Scientist: The target is a universal stress protein from Chloroflexota: MYDTILVPLDGSELAKAIIPHVKAMAAGHQAEVILLHVLPATGVVPDVAAKERQEAEEELSEVEDELIKDGVKARKAIRHGADPAAEIVDYADVNDIDLIAMSTHGRSGVGRWVWGSVASRVLRGTSAPILLIRSPGAPVSVG

The starting design is a 63-residue minibinder: MTIALILPLKNGPDLILAVEASDMDRKIREHLHFLPDGRSVTVVDLATNRELMAIRKPKRASQ

Predicted structure:
Amino acid sequence: MYDTILVPLDGSELAKAIIPHVKAMAAGHQAEVILLHVLPATGVVPDVAAKERQEAEEELSEVEDELIKDGVKARKAIRHGADPAAEIVDYADVNDIDLIAMSTHGRSGVGRWVWGSVASRVLRGTSAPILLIRSPGAPVSVG
Amino acid sequence: MTIALILPLKNGPDLILAVEASDMDRKIREHLHFLPDGRSVTVVDLATNRELMAIRKPKRASQ
């Protein structure tokens, strides 16, 4: 059923919490995993932009290597944009992604679900199912 | 009305779909195989993030 799984990462341990679950899903479906990092829009100071890109490449390579060592087909992608949710949704649409897998801030509870702003916007913007881990205790972002 | 269908997977993450409320029954049927027996699909109003209902998958008899 799922041939391609998109995994947005942002350099945080929170975002990487989804990786063990992505391995299990990919193995069960023989799926390719695409690791996506969204960097700030172009126009930032060149030295900062180069450092951020290098850090993103290092993170993506580390996770890619981990997946490949476990027998999971994986590749990397970097996009630039001011709105990570928009870039994730666009990537998923253009590349016919079957599943988006991400970690977010959130809690289930009495009558209410709270999601991180990126996850909420991705969920609203895509027809693809989302595999989601909710991680408590993260700071609330100003929206 | 846009809702989220939340299907808790065994010992792991949730599988979540944003759908129009008019498609709820069809989307649940299409994805029910991911839901462990005896677990519930939670239906959430995406505008307010409030839980609207929970729909339990019956346990099946084992062989």
């Amino acid at each position: 059923m799922y041939d391609t799984i998109l995994v947005p990462l942002d350099g945080s341990e929170l975002a990487k919490a989804i990786i063990p679950h992505v391995k299990a899903m990919a193995a069960g479906h023989q799926a390719e995993v695409i690791l996506l990092h969204v960097l700030p829009a172009t126009g930032v100071v060149p030295d900062v932009a180069a450092k951020e890109r290098q850090e993103a490449e290092e993170e993506l390579s580390e996770v890619e290597d981990e997946l490949i060592k476990d027998g999971v087909k994986a590749r990397k992608a970097i996009r630039h944009g001011a709105d990570p949710a928009a870039e994730i949704v666009d990537y998923a649409d253009v590349n016919d992604i079957d599943l988006i897998a991400m970690s977010t801030h959130g809690r289930s509870g009495v009558g209410r679900w709270v999601w991180g702003s990126v996850a909420s916007r991705v969920l609203r913007g895509t027809s693809a199912p989302i595999l989601l881990i909710r991680s408590p205790g993260a700071p609330v972002s100003v929206g | 009305m846009t809702i989220a269908l939340i299907l808790p997977l065994k010992n792991g993450p949730d599988l979540i779909l944003a759908v129009e409320a008019s498609d709820m029954d069809r989307k649940i049927r299409e994805h029910l195989h991911f839901l462990p027996d005896g677990r519930s699909v939670t239906v959430v109003d995406l505008a307010t993030n409030r839980e609207l209902m929970a729909i339990r998958k019956p346990k099946r008899a084992s062989q």

How does it sit?

Colleague: Its second strand runs along a target strand, with binder D14 and I16 making backbone hydrogen bonds to target L132 and I130. Binder I6, T42, V44 and N49 gather around the target loop bearing W113 and W115, while binder A18 and L46 meet a target helix at L123. All structures and binding effects described here are computed, not measured.

Scientist: The first round is N49->G, in the fourth strand. The asparagine hydrogen-bonds to target W115 and the W113 backbone. What happens?

Colleague: Predicted affinity is essentially unchanged, so the starting design remains the parent, the best so far on which each edit is made. Glycine keeps the backbone bond to W113, suggesting that the side-chain bonds are dispensable here.

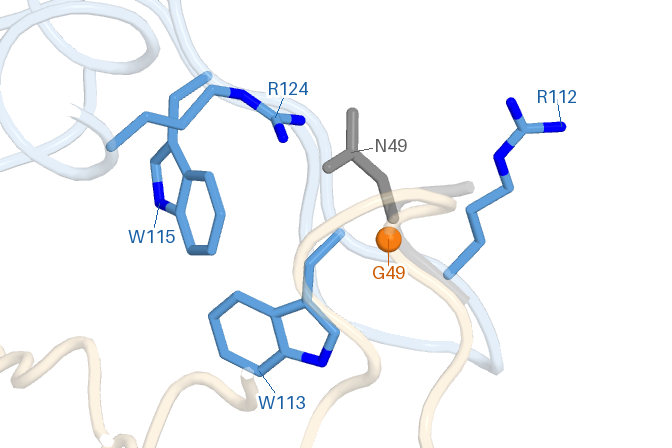
N49->G near target W113 and W115, with the old side chain gray, the new one orange and target residues blue. Dashes in these pictures mark polar contacts in a single prediction; some don't hold up in repeat predictions, and the text doesn't count them.

Scientist: What about I16->F? That second-strand isoleucine lies against target W115, L123 and L132.

Colleague: Predicted affinity decreases. Phenylalanine retains those neighbours and the backbone bond to target I130, and also reaches target W113. Touching more does not mean fitting better, and the ring may crowd a space that suits isoleucine.

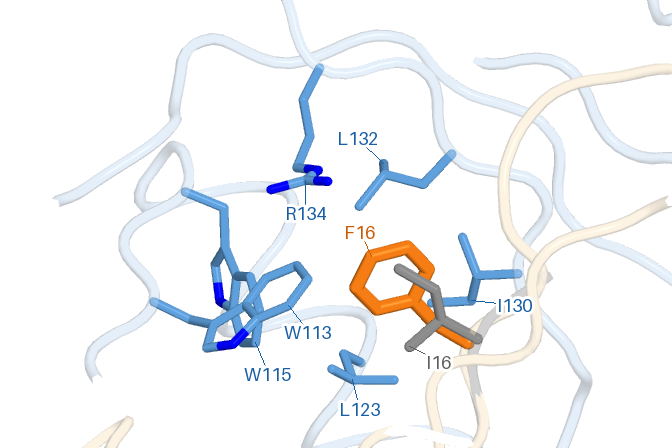
I16->F among target W113, W115, L123 and L132.

Scientist: In the first strand, I6 touches target W113 and W115. How does I6->Y fare?

Colleague: It decreases predicted affinity. Tyrosine keeps only W115. Binder T42 also loses W113, and binder N49 and E51 lose their backbone bonds to target W113 and G111. The larger side chain probably disturbs how that whole loop is seated.

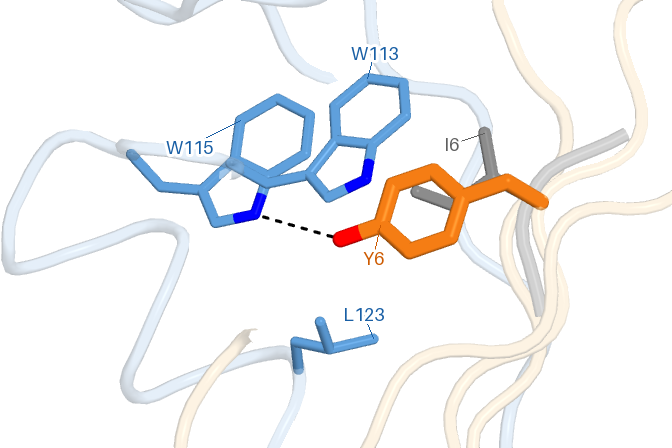
I6->Y beside target W113, W115 and L123.

Scientist: L46->Y changes a loop leucine that rests against target L123 and R124 and bonds to R124 through its backbone. The result?

Colleague: There is a decrease in predicted affinity. Tyrosine hydrogen-bonds to the backbones of both residues, but the leucine's packing disappears, as does binder A18's contact with L123. The new bonds apparently cannot replace a close nonpolar fit.

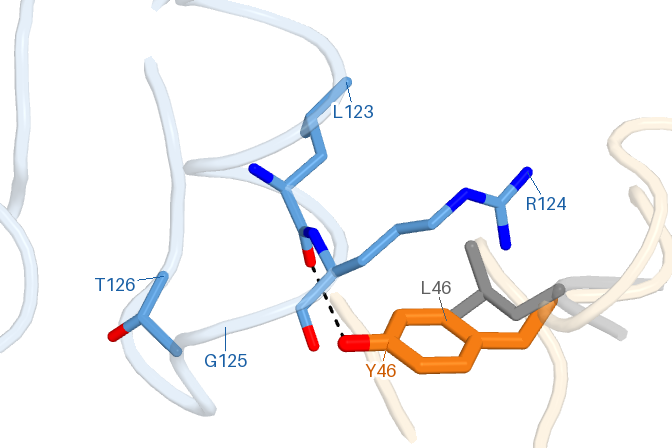
L46->Y near target L123 and R124, with the old binder laid onto the new pose.

Scientist: And N49->V, replacing the asparagine bonded to target W113 and W115?

Colleague: Predicted affinity decreases sharply, and the binder has no reliable placement. Since glycine is tolerated, missing side-chain bonds are an unlikely explanation. Asparagine and glycine readily adopt backbone angles that are awkward for valine, which branches next to the backbone, and this position may need such a shape.

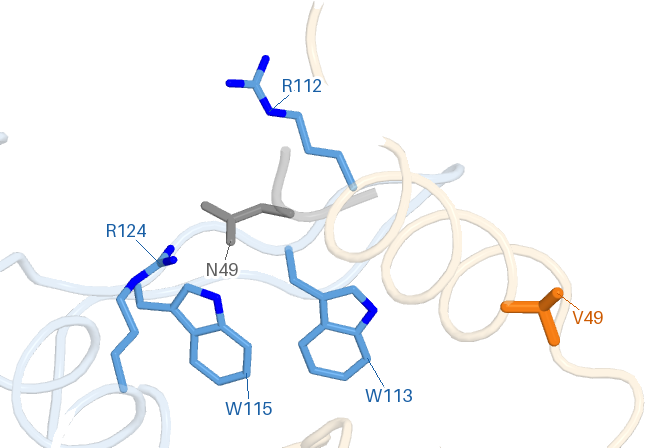
N49->V near target W113 and W115, with the variant laid onto the earlier design's pose.

Scientist: What does I16->W do to the isoleucine's spot among target W115, L123 and L132?

Colleague: It decreases predicted affinity. Like phenylalanine, tryptophan preserves the existing contacts and adds target W113. Both aromatics fall short of the parent, which suggests that this hydrophobic patch prefers a compact aliphatic side chain.

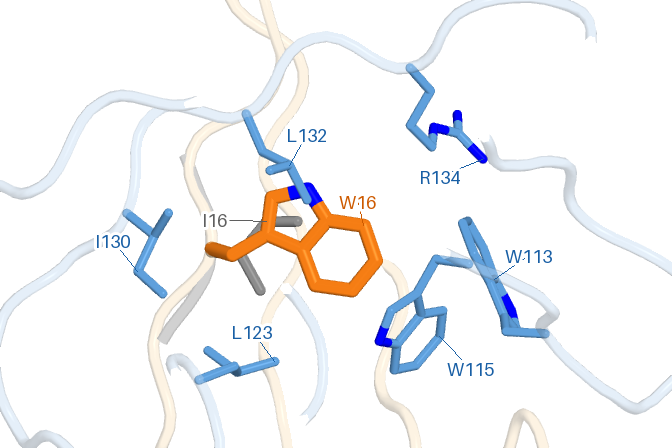
I16->W among target W113, W115, L123 and L132.

Scientist: T42, in the third strand, leans on target W113. What comes of T42->W?

Colleague: Predicted affinity stays about level, and the parent keeps threonine. The new tryptophan touches W113 too, without finding another partner. There seems to be room for bulk here but little to gain from it.

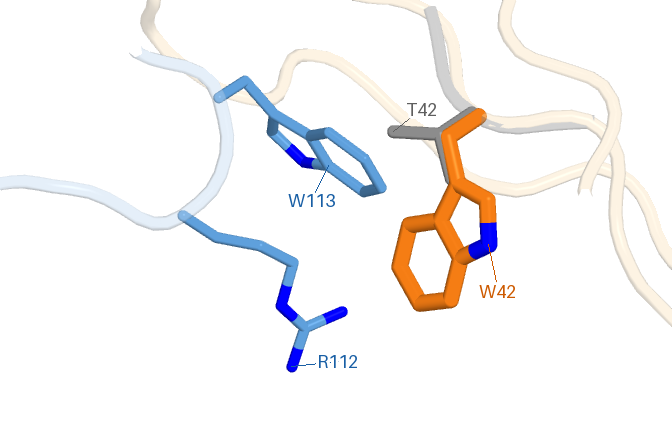
T42->W beside target R112 and W113.

Scientist: Next is L15->A, at a second-strand leucine in contact with target P129.

Colleague: The decrease in predicted affinity is large, and no dependable bound arrangement emerges. Alanine may be too short to cover the proline's nonpolar ring, leaving the adjoining strand pairing less sheltered from water.

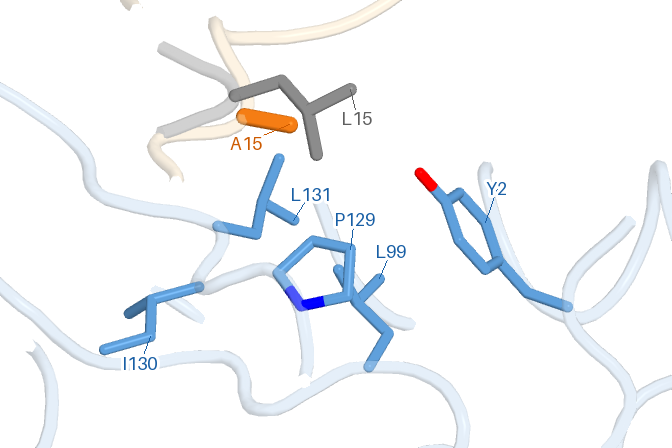
L15->A near target Y2, L99, P129 and L131.

Scientist: L9, in the first strand, only grazes target M25 and L131. How does L9->H turn out?

Colleague: Predicted affinity decreases. Histidine makes no consistent contact with the target, but so little is lost that contacts hardly explain the result. The leucine might instead support the binder's own fold.

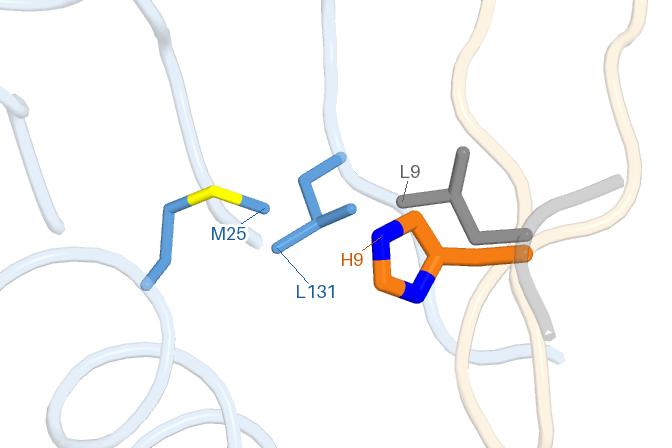
L9->H near target M25 and L131.

Scientist: What about P13->Y? This second-strand proline sits against target H21 and L131.

Colleague: Predicted affinity decreases steeply, and the binder's position becomes uncertain. Proline is compact and restricts the backbone, so tyrosine could both crowd the site and loosen the geometry leading into the paired strand.

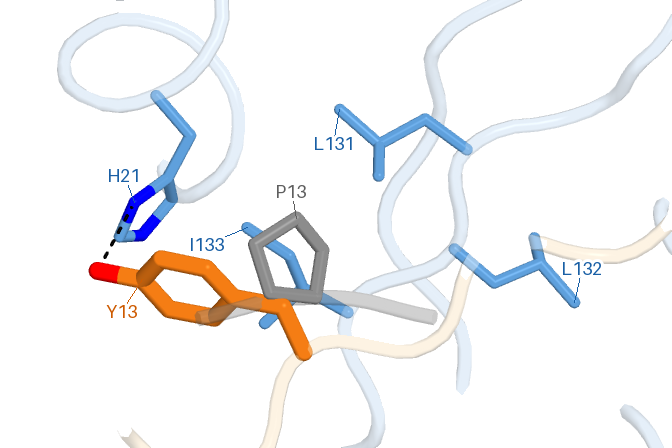
P13->Y beside target H21 and L131.

Scientist: With N49->Y, a ring replaces the asparagine that bonds to target W113 and W115. What follows?

Colleague: A large decrease in predicted affinity, with no trustworthy pose to inspect. Tyrosine lacks valine's branching at the first side-chain carbon, so branching cannot be the whole story. Limited space may matter alongside backbone shape.

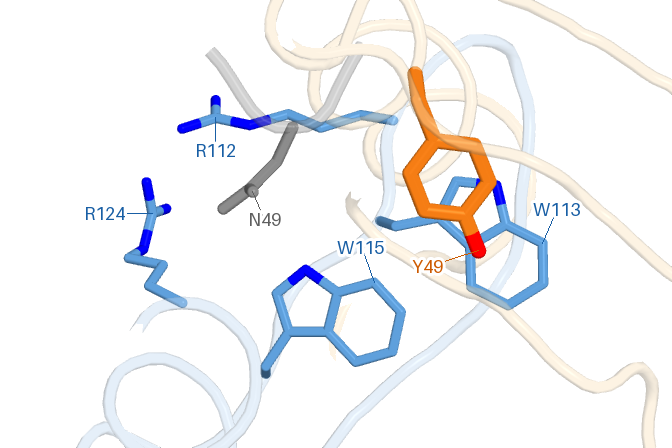
N49->Y near target W113 and W115, with the variant laid onto the earlier design's pose.

Scientist: L17 is another second-strand leucine touching target P129. What does L17->R give?

Colleague: Predicted affinity decreases. Arginine still touches P129 and adds a hydrogen bond to the target's S127 backbone. That bond may not repay the cost of restraining a flexible, charged side chain and partly removing it from water.

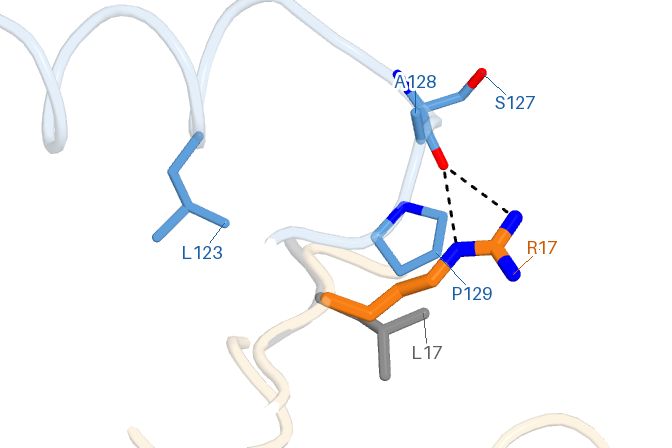
L17->R beside target S127 and P129.

Scientist: And its neighbour, A18->K? The alanine contacts target L123.

Colleague: Predicted affinity increases, and this design becomes the parent. Lysine lies along target L123 and R124 and hydrogen-bonds to the backbones of target L123, R124 and T126. The target helix ends here, leaving carbonyl oxygens available, so the positive amine probably caps it while the carbon chain supplies packing.

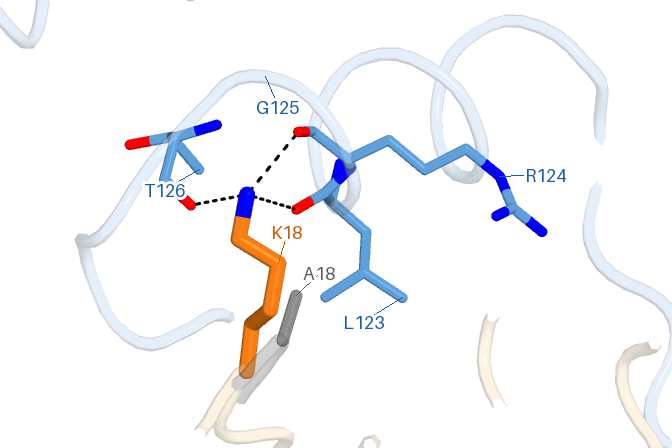
A18->K beside target L123, R124 and T126.

Scientist: In this parent, L46 touches target L123 and bonds through its backbone to target R124. How does L46->E do?

Colleague: It greatly decreases predicted affinity. Glutamate only brushes those residues. Binder A47 picks up a backbone bond to R124, while binder N49 loses the bond it makes to R124 in this parent. Together with the tyrosine result, this suggests that the position needs aliphatic packing, despite the positive charge nearby.

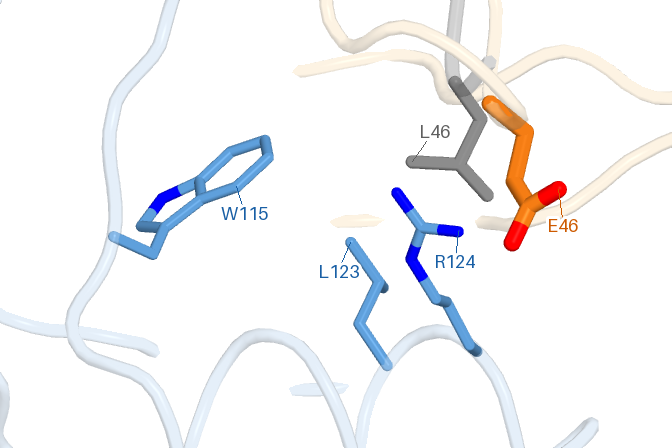
L46->E near target W115, L123 and R124.

Scientist: D14 pairs with the backbone of target L132 and forms a salt bridge with target R134. What happens with D14->Y?

Colleague: An increase in predicted affinity follows, so the edit joins K18 in the parent. Tyrosine preserves the backbone pairing, hydrogen-bonds to R134 and rests against both R134 and target W113. Binder N49 also regains a bond to target W115. The ring's added packing, with a polar link retained, plausibly outweighs the lost salt bridge.

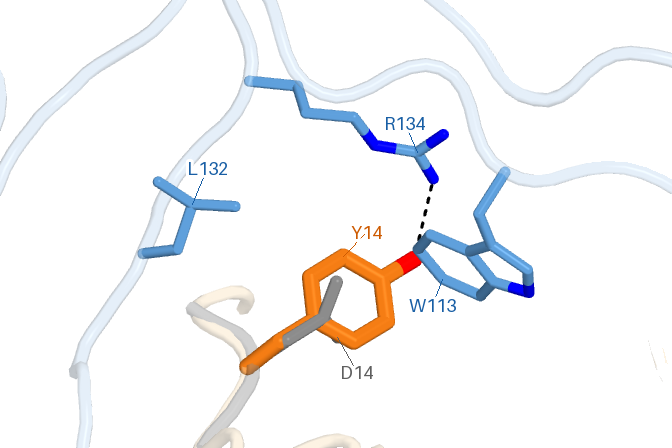
D14->Y among target W113, L132 and R134.

Scientist: E51->K reverses a charge in the fourth strand, where glutamate touches target G111 and bonds to it backbone to backbone. The effect?

Colleague: Predicted affinity holds roughly steady, so E51 stays. Lysine keeps the G111 contacts, hydrogen-bonds to target S108 and reaches target R112 and W113. These additions bring no clear benefit, perhaps because the position contributes mainly through its backbone.

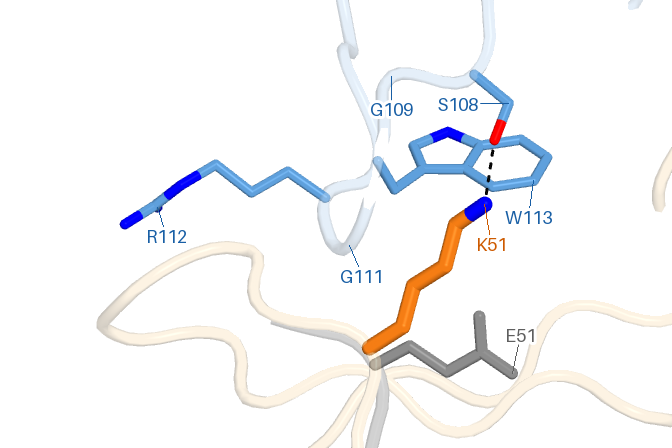
E51->K near target S108, G111, R112 and W113.

Scientist: What of K18->Y? The lysine touches target L123 and bonds to the backbones of target L123, R124 and T126.

Colleague: Predicted affinity decreases markedly. Tyrosine lies against L123 and R124 but makes none of those bonds. Binder I6 and N49 also lose target W115, and binder L46 loses its packing with L123. The rigid ring seems unable to cap the helix and may displace its neighbours.

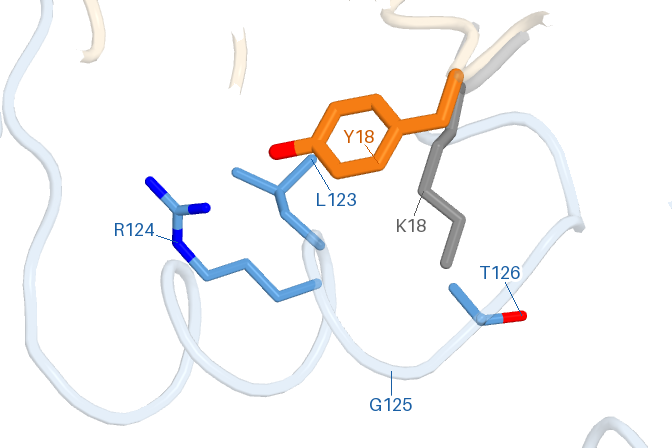
K18->Y beside target L123, R124 and T126.

Scientist: This round applies P13->Y to the current parent, whose proline meets target H21 and L131. How does it go?

Colleague: Again predicted affinity decreases by a wide margin. This time there is a pose, with tyrosine touching both residues and hydrogen-bonding to H21. Binder K18 gains contact with target R124, while binder F34 loses target M25. Those shifts scarcely account for the size of the drop, so proline's shape and rigidity remain the likelier explanation.

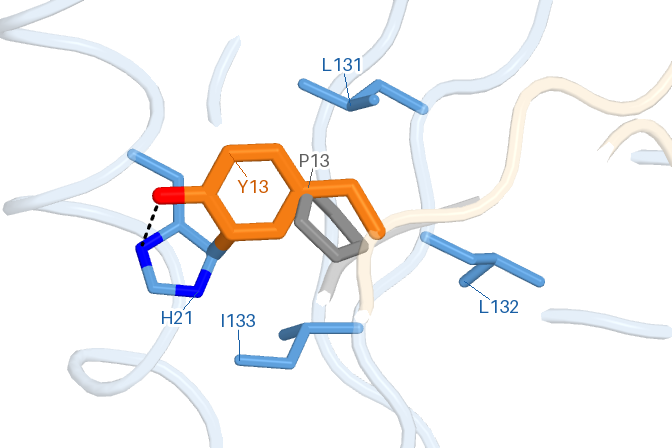
P13->Y near target H21, L131 and I133.

Scientist: And N49->I? The asparagine now bonds to target W115 and R124, besides pairing with the target's W113 backbone.

Colleague: Predicted affinity decreases strongly. Isoleucine merely rests on W115, with those bonds gone. Binder V44 loses W113, and binder E51 loses its backbone bond to target G111. As with valine and tyrosine, a bulkier side chain appears incompatible with a local shape that asparagine and glycine allow.

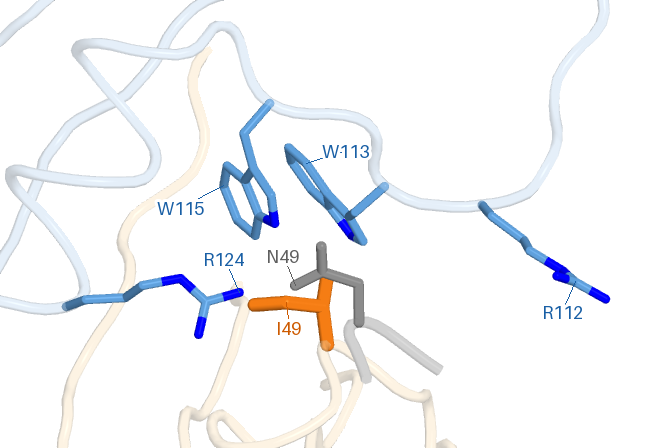
N49->I near target W113, W115 and R124.

Scientist: Which design comes out best overall?

Colleague: The one carrying D14->Y/A18->K. It shows a large increase in predicted affinity over the start, and its interface is modelled with confidence. Its sequence is: MTIALILPLKNGPYLILKVEASDMDRKIREHLHFLPDGRSVTVVDLATNRELMAIRKPKRASQ

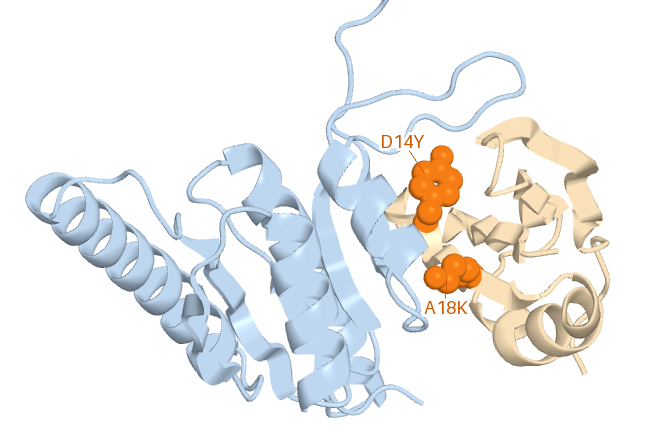
The whole final complex, with the target pale blue, the binder pale orange and the D14->Y/A18->K side chains as orange spheres.

Scientist: So what does this target want from a binder?

Colleague: The predictions favor a binder strand paired with target I130 and L132, carrying side chains that combine packing with well-placed hydrogen bonds: tyrosine at 14 for target W113 and R134, and lysine at 18 for the helix end around target L123 to T126. They favor keeping the binder's nonpolar fit, with isoleucine at 6 and 16, proline at 13, and leucine at 9, 15, 17 and 46. Binder position 49 suits asparagine, with glycine tolerated in the starting design, while 42 and 51 accept the replacements tried without benefit.

They argue against aromatic rings at binder positions 6, 13, 16, 18 and 46, bulky hydrophobic residues at 49, shortening 15, histidine at 9, and the charges tried at 17 and 46. An extra contact seems worthwhile only when it preserves the fit around it.